# A nanobody against an actinomycete acyl carrier protein

Target, an acyl carrier protein from Actinomycetes: MWDAQFEDILRGFLPFIEPDEELGADASLRDLGLDSLGTVELLALLEGTYGVRFVDDALTMETFATPATLWKTLTQMT

Starting nanobody (VHH): QVQLQESGGGLVQAGGSLRLSCAASGTISDLHIMGWYRQAPGKERELVAGIVRSGFTGYADSVKGRFTISRDNAKNTVYLQMNSLKPEDTAVYYCAVWGVDRYNGRRLVLYWGQGTQVTVSS

The two are predicted to dock like this:
């Protein structure tokens, strides 16, 4: 499972999640309101926060599909 | 210091195309986003498109499918190809470089261009 910092960052890009709603591992980030501009900014923020760089083949539609796939890809860059 | 210089604006008929360019003088961090904002008369400046150094792009819903952002890292230049232009695209378009503050998640625009007018007549 992901750490608290990751969840705090990610929730900031999900306007349709309620503050007390659980962020499920398989929840659709798109359905929770992540759009393409938000994805660009989320990528930049995660790279800065975790000190990593997402390489080209880590930047796929699957990577940004759910919290679990994003976290898995992020941890592979560390 | 980074300076941003836009070009390519002008007057065009609805349905037409324009290509904006933005050349940056100086070094931009890999952690920053380059892109375009626009401001129509009487409205707030809004984000239109952004691109990171790796080439990943994002667009406002109002322009998705019609606008394409790209960059040439060797020239330190970003382009906005604007197709199928509508009168509501009329605005001053600003090149910008920004990051996201890791403590509060807010945009931090570091550099603005002077702006270039785009006018779409019906």
């Amino acid at each position: 499972m992901w750490d608290a910092q990751f969840e705090d960052i990610l929730r900031g890009f999900l306007p349709f999640i309620e503050p007390d709603e659980e962020l499920g591992a398989d929840a659709s980030l798109r359905d929770l309101g992540l759009d393409s501009l938000g994805t660009v900014e989320l990528l930049a923020l995660l790279e800065g926060t975790y000190g990593v760089r997402f390489v080209d083949d880590a930047l796929t539609m699957e990577t940004f599909a759910t919290p679990a796939t994003l976290w898995k890809t992020l941890t592979q860059m560390t | 210091q980074v300076q941003l210089q836009e070009s390519g604006g002008g007057l065009v008929q609805a349905g037409g195309s324009l290509r904006l360019s933005c050349a940056a003088s100086g070094t931009i961090s890999d952690l920053h986003i380059m892109g375009w904002y626009r401001q129509a008369p009487g409205k707030e400046r809004e984000l239109v498109a952004g691109i990171v150094r790796s080439g990943f792009t994002g667009y406002a819903d109002s322009v998705k499918g019609r606008f394409t952002i790209s960059r040439d890292n060797a020239k330190n230049t970003v382009y906005l190809q604007m197709n199928s232009l509508k009168p509501e695209d009329t605005a001053v378009y600003y090149c910008a470089v920004w990051g996201v503050d890791r403590y509060n998640g807010r945009r931090l625009v570091l550099y603005w261009g002077q702006g270039t007018q785009v006018t779409v007549s019906s």

The site is mostly helical, centred on target residues S36 to G48, with I9, R53 and L59 around its rim. The nanobody's I33 lies against target V40, E41 and A44, its L31 against E47 and G48, and its W98 hydrogen-bonds to E41. Numbering is sequential along each chain, with no antibody scheme.

Every structure and binding verdict here is computed, and none has been checked by experiment. Each candidate mutates the reference, the best nanobody so far, and is compared with it.

## CDR2 and the CDR3 loop

Candidate 1. Binder G58, in CDR2, grazes target S36, L37 and V40. Is there any binding benefit from G58L?

Prediction: None, it is a large liability. The model cannot place the binder with confidence. Glycine has no side chain, and there may be no room here for leucine's.

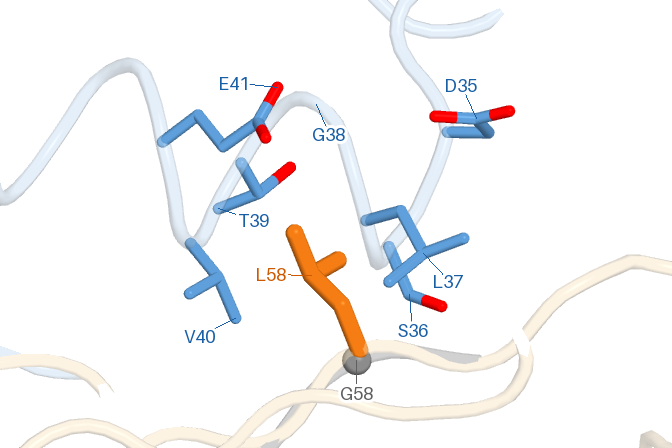
G58L laid onto the reference pose near target S36, L37 and V40, with the old residue gray, the new one orange and the target blue. Each close-up shows one of several predicted models, with close polar atoms joined by dashes; the description keeps to bonds found in a majority of the models.

Candidate 2. In CDR2, F56 rests on target T39, V40, L43 and L59, while Y59 hydrogen-bonds through its backbone to target S36. Which way do F56N and Y59Q together shift affinity?

Prediction: Downward; affinity likely drops. No reliable pose emerges. Polar asparagine seems a poor match for a largely hydrophobic patch, though either mutation could be responsible.

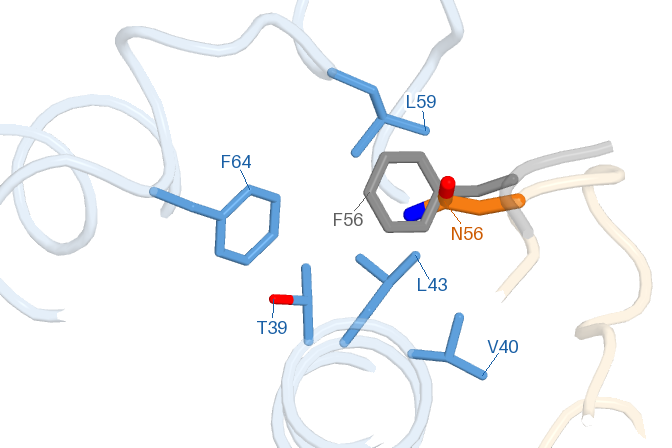
F56N with target T39, V40, L43, L59 and F64.

Candidate 3. D101, in CDR3, only brushes target L45. How does D101E change affinity?

Prediction: It probably leaves it unchanged. Glutamate makes no lasting contact, and elsewhere the binder's R53 comes near the like-charged R53 of the target. Position 101 appears peripheral enough to accept either acid.

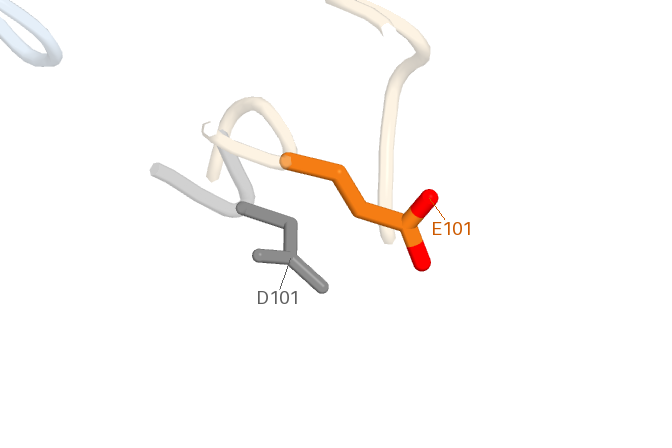
D101E, with no target residue close enough to draw.

Candidate 4. V52, in CDR2, lightly touches target V40 and L43. After V52F, does the binder attach better?

Prediction: No, it is expected to attach far less well. Its placement becomes uncertain. Phenylalanine is hydrophobic like these neighbours, but its ring is probably too large for the space.

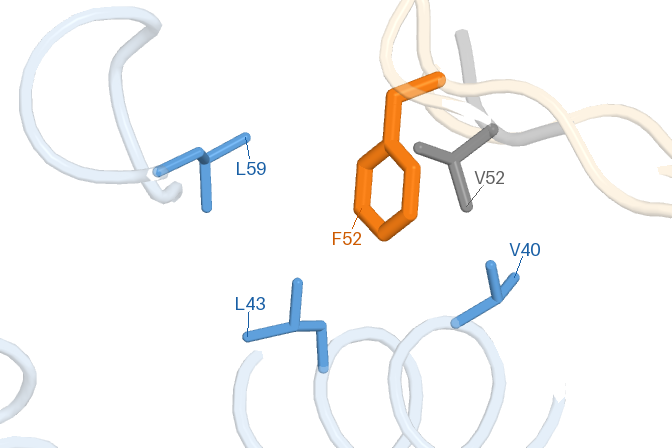
V52F with target V40, L43 and L59.

Candidate 5. Back at G58, beside target S36, L37 and V40, does G58S bring any binding benefit?

Prediction: None, it is a severe liability. Again there is no trustworthy pose. Serine is small, so either the gap is very tight or the backbone needs a shape that glycine adopts most easily.

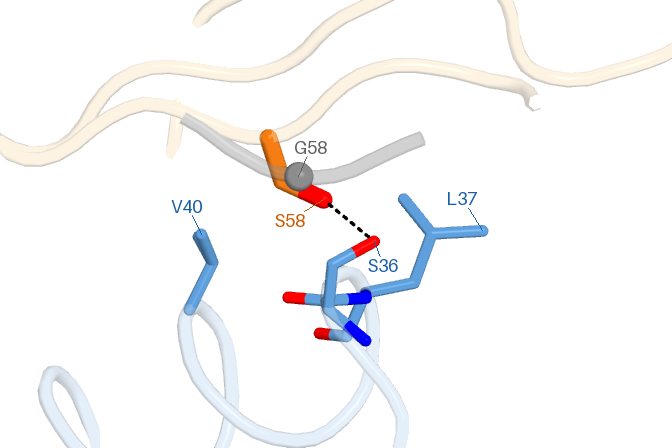
G58S with target S36, L37 and V40.

Candidate 6. In which direction does G58N, at the same light contact with target S36, L37 and V40, move affinity?

Prediction: Downward; affinity likely drops sharply. The model finds no convincing arrangement. Asparagine can often stand in for glycine's unusual backbone angles, so lack of space is the more attractive explanation.

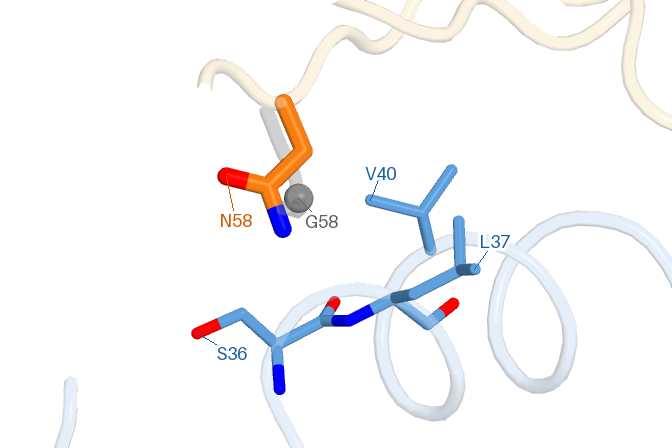
G58N with target S36, L37 and V40.

## CDR1, CDR3 and the rim of the site

Candidate 7. D30, in CDR1, skims target R53. R107, in CDR3, lies against target E41 and forms a salt bridge with it. How do D30Q and R107K change affinity?

Prediction: They probably leave it about the same. Q30 still skims target R53, while K107 loses E41 and just reaches target G48. The bridge may be dispensable in this design, or the two effects may cancel. The starting nanobody remains the reference.

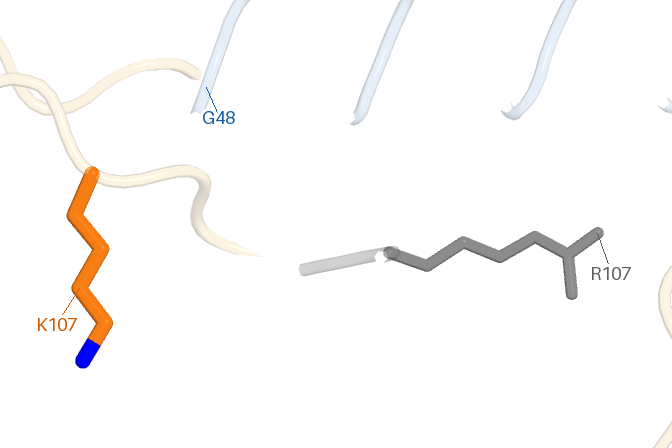
R107K near target G48, with the old binder laid onto the new pose.

Candidate 8. D30 has its faint contact with target R53, and N104, in CDR3, has no regular partner. After D30R and N104G, does the binder attach better?

Prediction: Yes, it is expected to attach far better. R30 lies against target R53 despite their shared charge, and G104 grazes target G12. Arginines can stack their flat ends, and acidic target E47 nearby may offset the repulsion. Glycine may let CDR3 settle closer. Neither mutation can be credited alone, and both enter the reference.

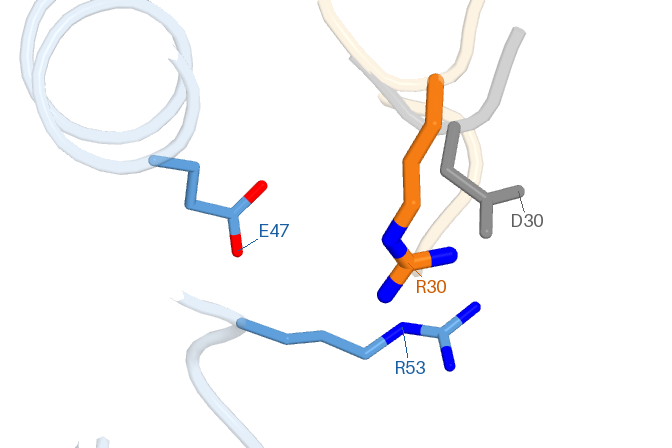
D30R with target E47 and R53.

Candidate 9. T57, in CDR2, lightly touches target S36 and V40, and R102, in CDR3, rests on target L45. Is there any binding benefit from T57S with R102K?

Prediction: Yes, a predicted benefit. S57 keeps the same light contacts, while K102 lies against both I9 and L45 of the target. Lysine's slim hydrocarbon stem may suit this hydrophobic pair, although S57 could contribute too. Both mutations carry forward, and in this new reference R30 forms a salt bridge with target E47.

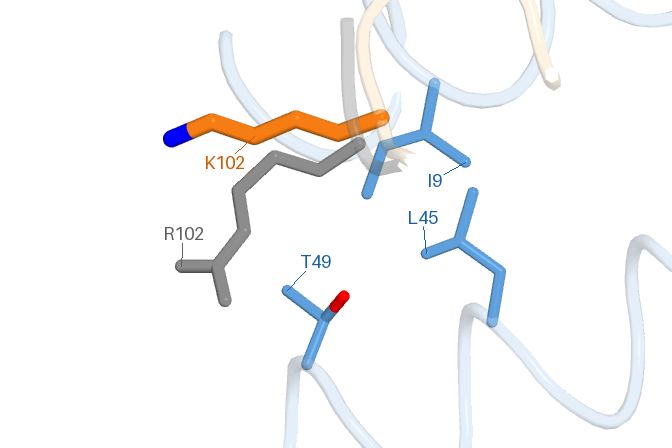
R102K with target I9, L45 and T49.

## Contacts across the three loops

Candidate 10. G58 borders target S36, L37 and V40. Which way does G58I shift affinity?

Prediction: Downward; affinity likely falls steeply. No dependable pose is found. Small, polar and hydrophobic replacements all fare alike, suggesting that the trouble is having a side chain at all.

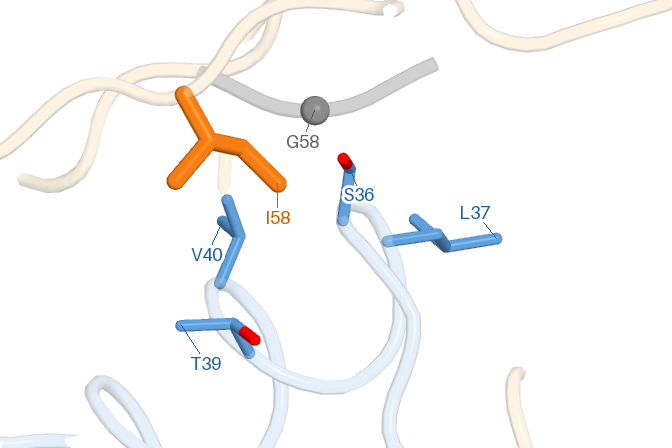
G58I with target S36, L37, T39 and V40.

Candidate 11. Y59 has its backbone hydrogen bond to target S36, and R107 its salt bridge to target E41. How do Y59L and R107K change affinity?

Prediction: They probably lower it greatly. The backbone bond survives, but K107 has no steady partner and the binder shifts. Its R30 loses the bridge to target E47, and its L31 leaves E47 and G48. Binder H32 gains target E47 and R53, and binder L47 gains target E41, apparently without compensating. R107K is tolerated in candidate 7, so the cause may be Y59L, the combination or the changed reference.

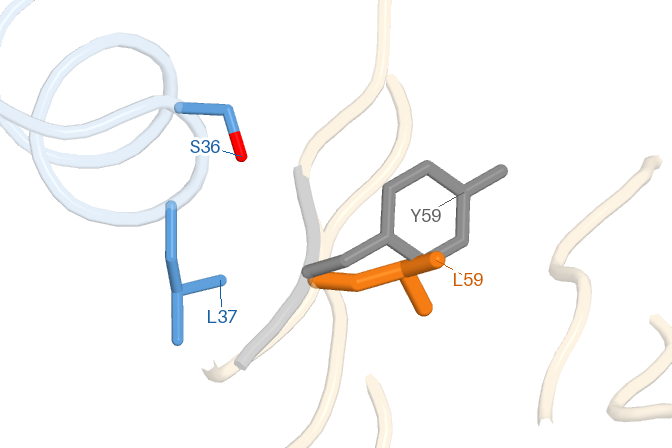
Y59L with target S36 and L37.

Candidate 12. K102 lies on target I9 and L45, and G104 grazes target G12. After K102R and G104D, does the binder attach better?

Prediction: No, it is expected to attach much less well. R102 only brushes target I9, L45 and T49, D104 makes no lasting contact, and the distant bridge from R30 to target E47 disappears. Looser CDR3 packing may unsettle the wider interface, but the two mutations cannot be separated.

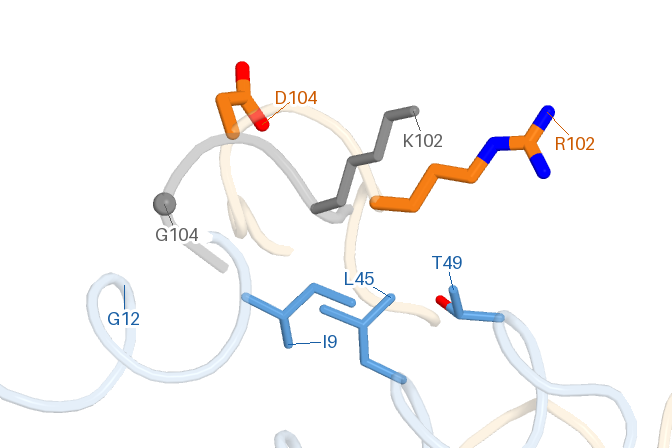
K102R and G104D with target I9, G12, L45 and T49.

Candidate 13. R30 bridges to target E47 and lies against target R53, while K102 covers target I9 and L45. Do R30L and K102A offer any binding benefit?

Prediction: None, they are a major liability. L30 scarcely reaches target R53, and A102 loses contact. The binder shifts: L31 leaves target E47 and G48, I33 trades target V40 for L43, and H32 and L47 meet target R53 and E41, respectively. Shortening two long, charged side chains probably removes support from both ends of the site.

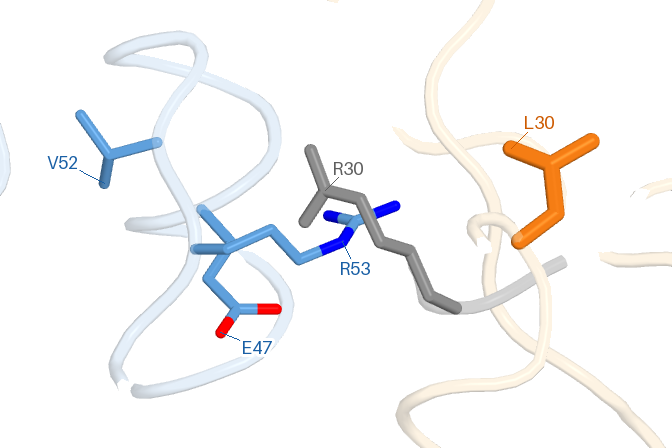
R30L with target E47, V52 and R53.

Candidate 14. R30 engages target E47 and R53. In which direction does R30Y alone move affinity?

Prediction: Downward; affinity likely drops a long way. The model cannot settle on a pose. Tyrosine could stack on an arginine but cannot form a salt bridge, so R30's positive charge and flexible reach probably matter.

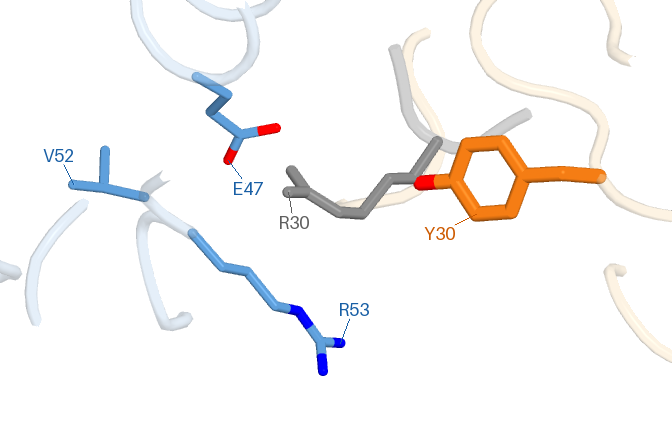
R30Y laid onto the reference pose near target E47, V52 and R53.

## CDR2 along the target helix

Candidate 15. F56 rests on target T39, V40, L43 and L59. How does F56L change affinity?

Prediction: It probably raises it. L56 keeps target T39, V40 and L43 but gives up L59, so added contact does not explain the gain. Leucine may fit the helix more comfortably while keeping the hydrophobic character that asparagine lacks. F56L joins the reference.

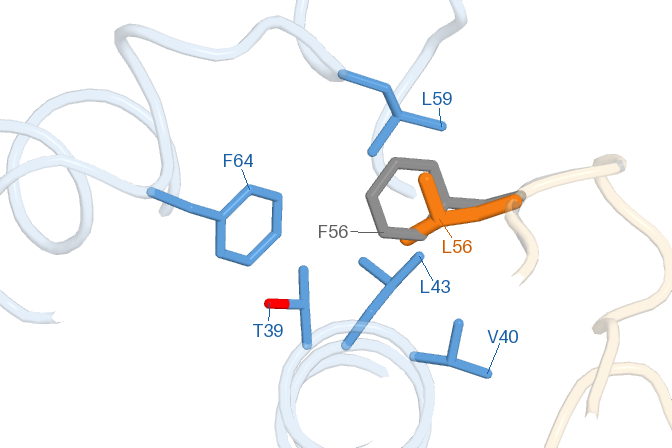
F56L with target T39, V40, L43, L59 and F64.

Candidate 16. Y59 hydrogen-bonds through its backbone to target S36. After Y59M, does the binder attach better?

Prediction: No, it is expected to attach about as before. M59 keeps the bond, which needs no particular side chain. The ring seems dispensable, though glutamine and leucine here, each tried only with another mutation, remain in doubt. The reference keeps Y59.

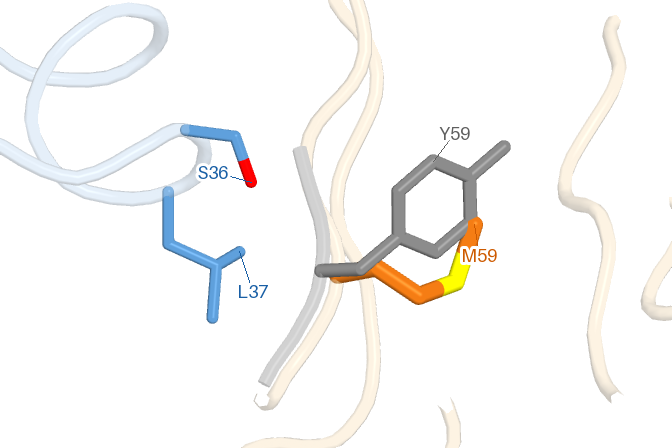
Y59M with target S36 and L37.

Candidate 17. S54, in CDR2, lightly touches target L43 and L59. Is there any binding benefit from S54P?

Prediction: None, it is a liability. P54 has no steady contact. Binder R53 now bridges to target E47, lies against target R53 and hydrogen-bonds to the backbone of target F54. Meanwhile R30 loses its bridge to E47, and L56 loses target T39. Proline's rigidity may reshape CDR2, creating contacts worth less than those they displace.

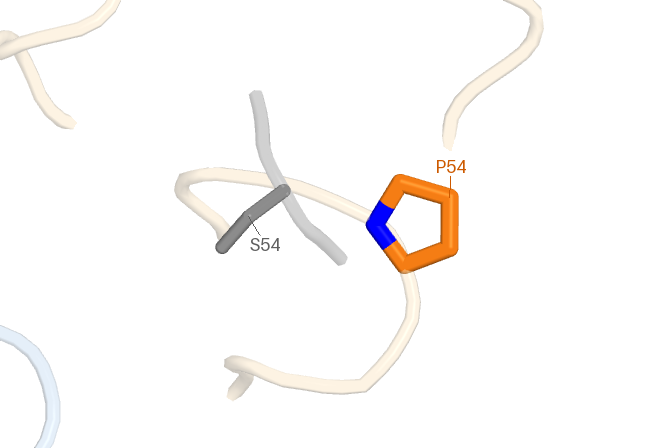
S54P with the old binder laid onto the new pose and no target residue close enough to draw.

## The whole interface

The best design is candidate 15, carrying D30R, F56L, T57S, R102K and N104G. Its modelled interface is confident, and it is predicted to bind far better than the starting nanobody.

Final nanobody: QVQLQESGGGLVQAGGSLRLSCAASGTISRLHIMGWYRQAPGKERELVAGIVRSGLSGYADSVKGRFTISRDNAKNTVYLQMNSLKPEDTAVYYCAVWGVDKYGGRRLVLYWGQGTQVTVSS

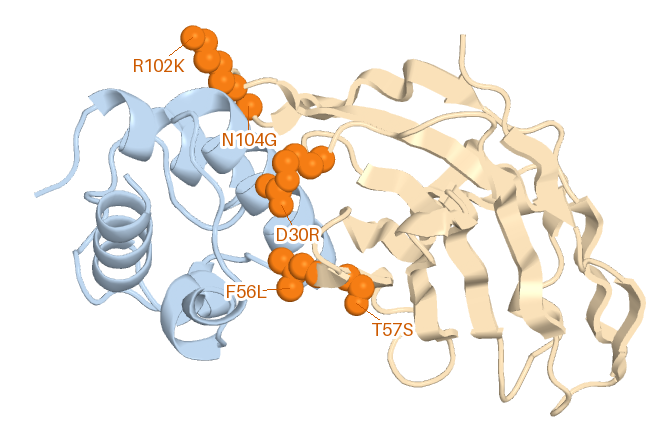
The final complex, with the target pale blue, the binder pale orange and the side chains that differ from the start as orange spheres.

## What this target wants from a binder

The predictions favor a hydrophobic centre with long, positive side chains at its ends. Binder L56 covers target T39, V40 and L43, where leucine does better than phenylalanine. At one end, arginine at 30 pairs with target E47 and lies against target R53. At the other, lysine at 102 covers target I9 and L45. Its support comes only from paired mutations, as does that for S57 and G104.

Binder L31, I33, L47 and V100 supply further packing, and W98 hydrogen-bonds to target E41, though none is varied here. R107 adds a salt bridge to E41 whose value remains uncertain. Position 59 holds target S36 through its backbone and accepts tyrosine or methionine, while position 101 accepts either acid.

Above all, the predictions favor keeping glycine at 58. They also argue against a bulky ring at 52, proline at 54, uncharged replacements for R30 and, less certainly, a polar residue at 56.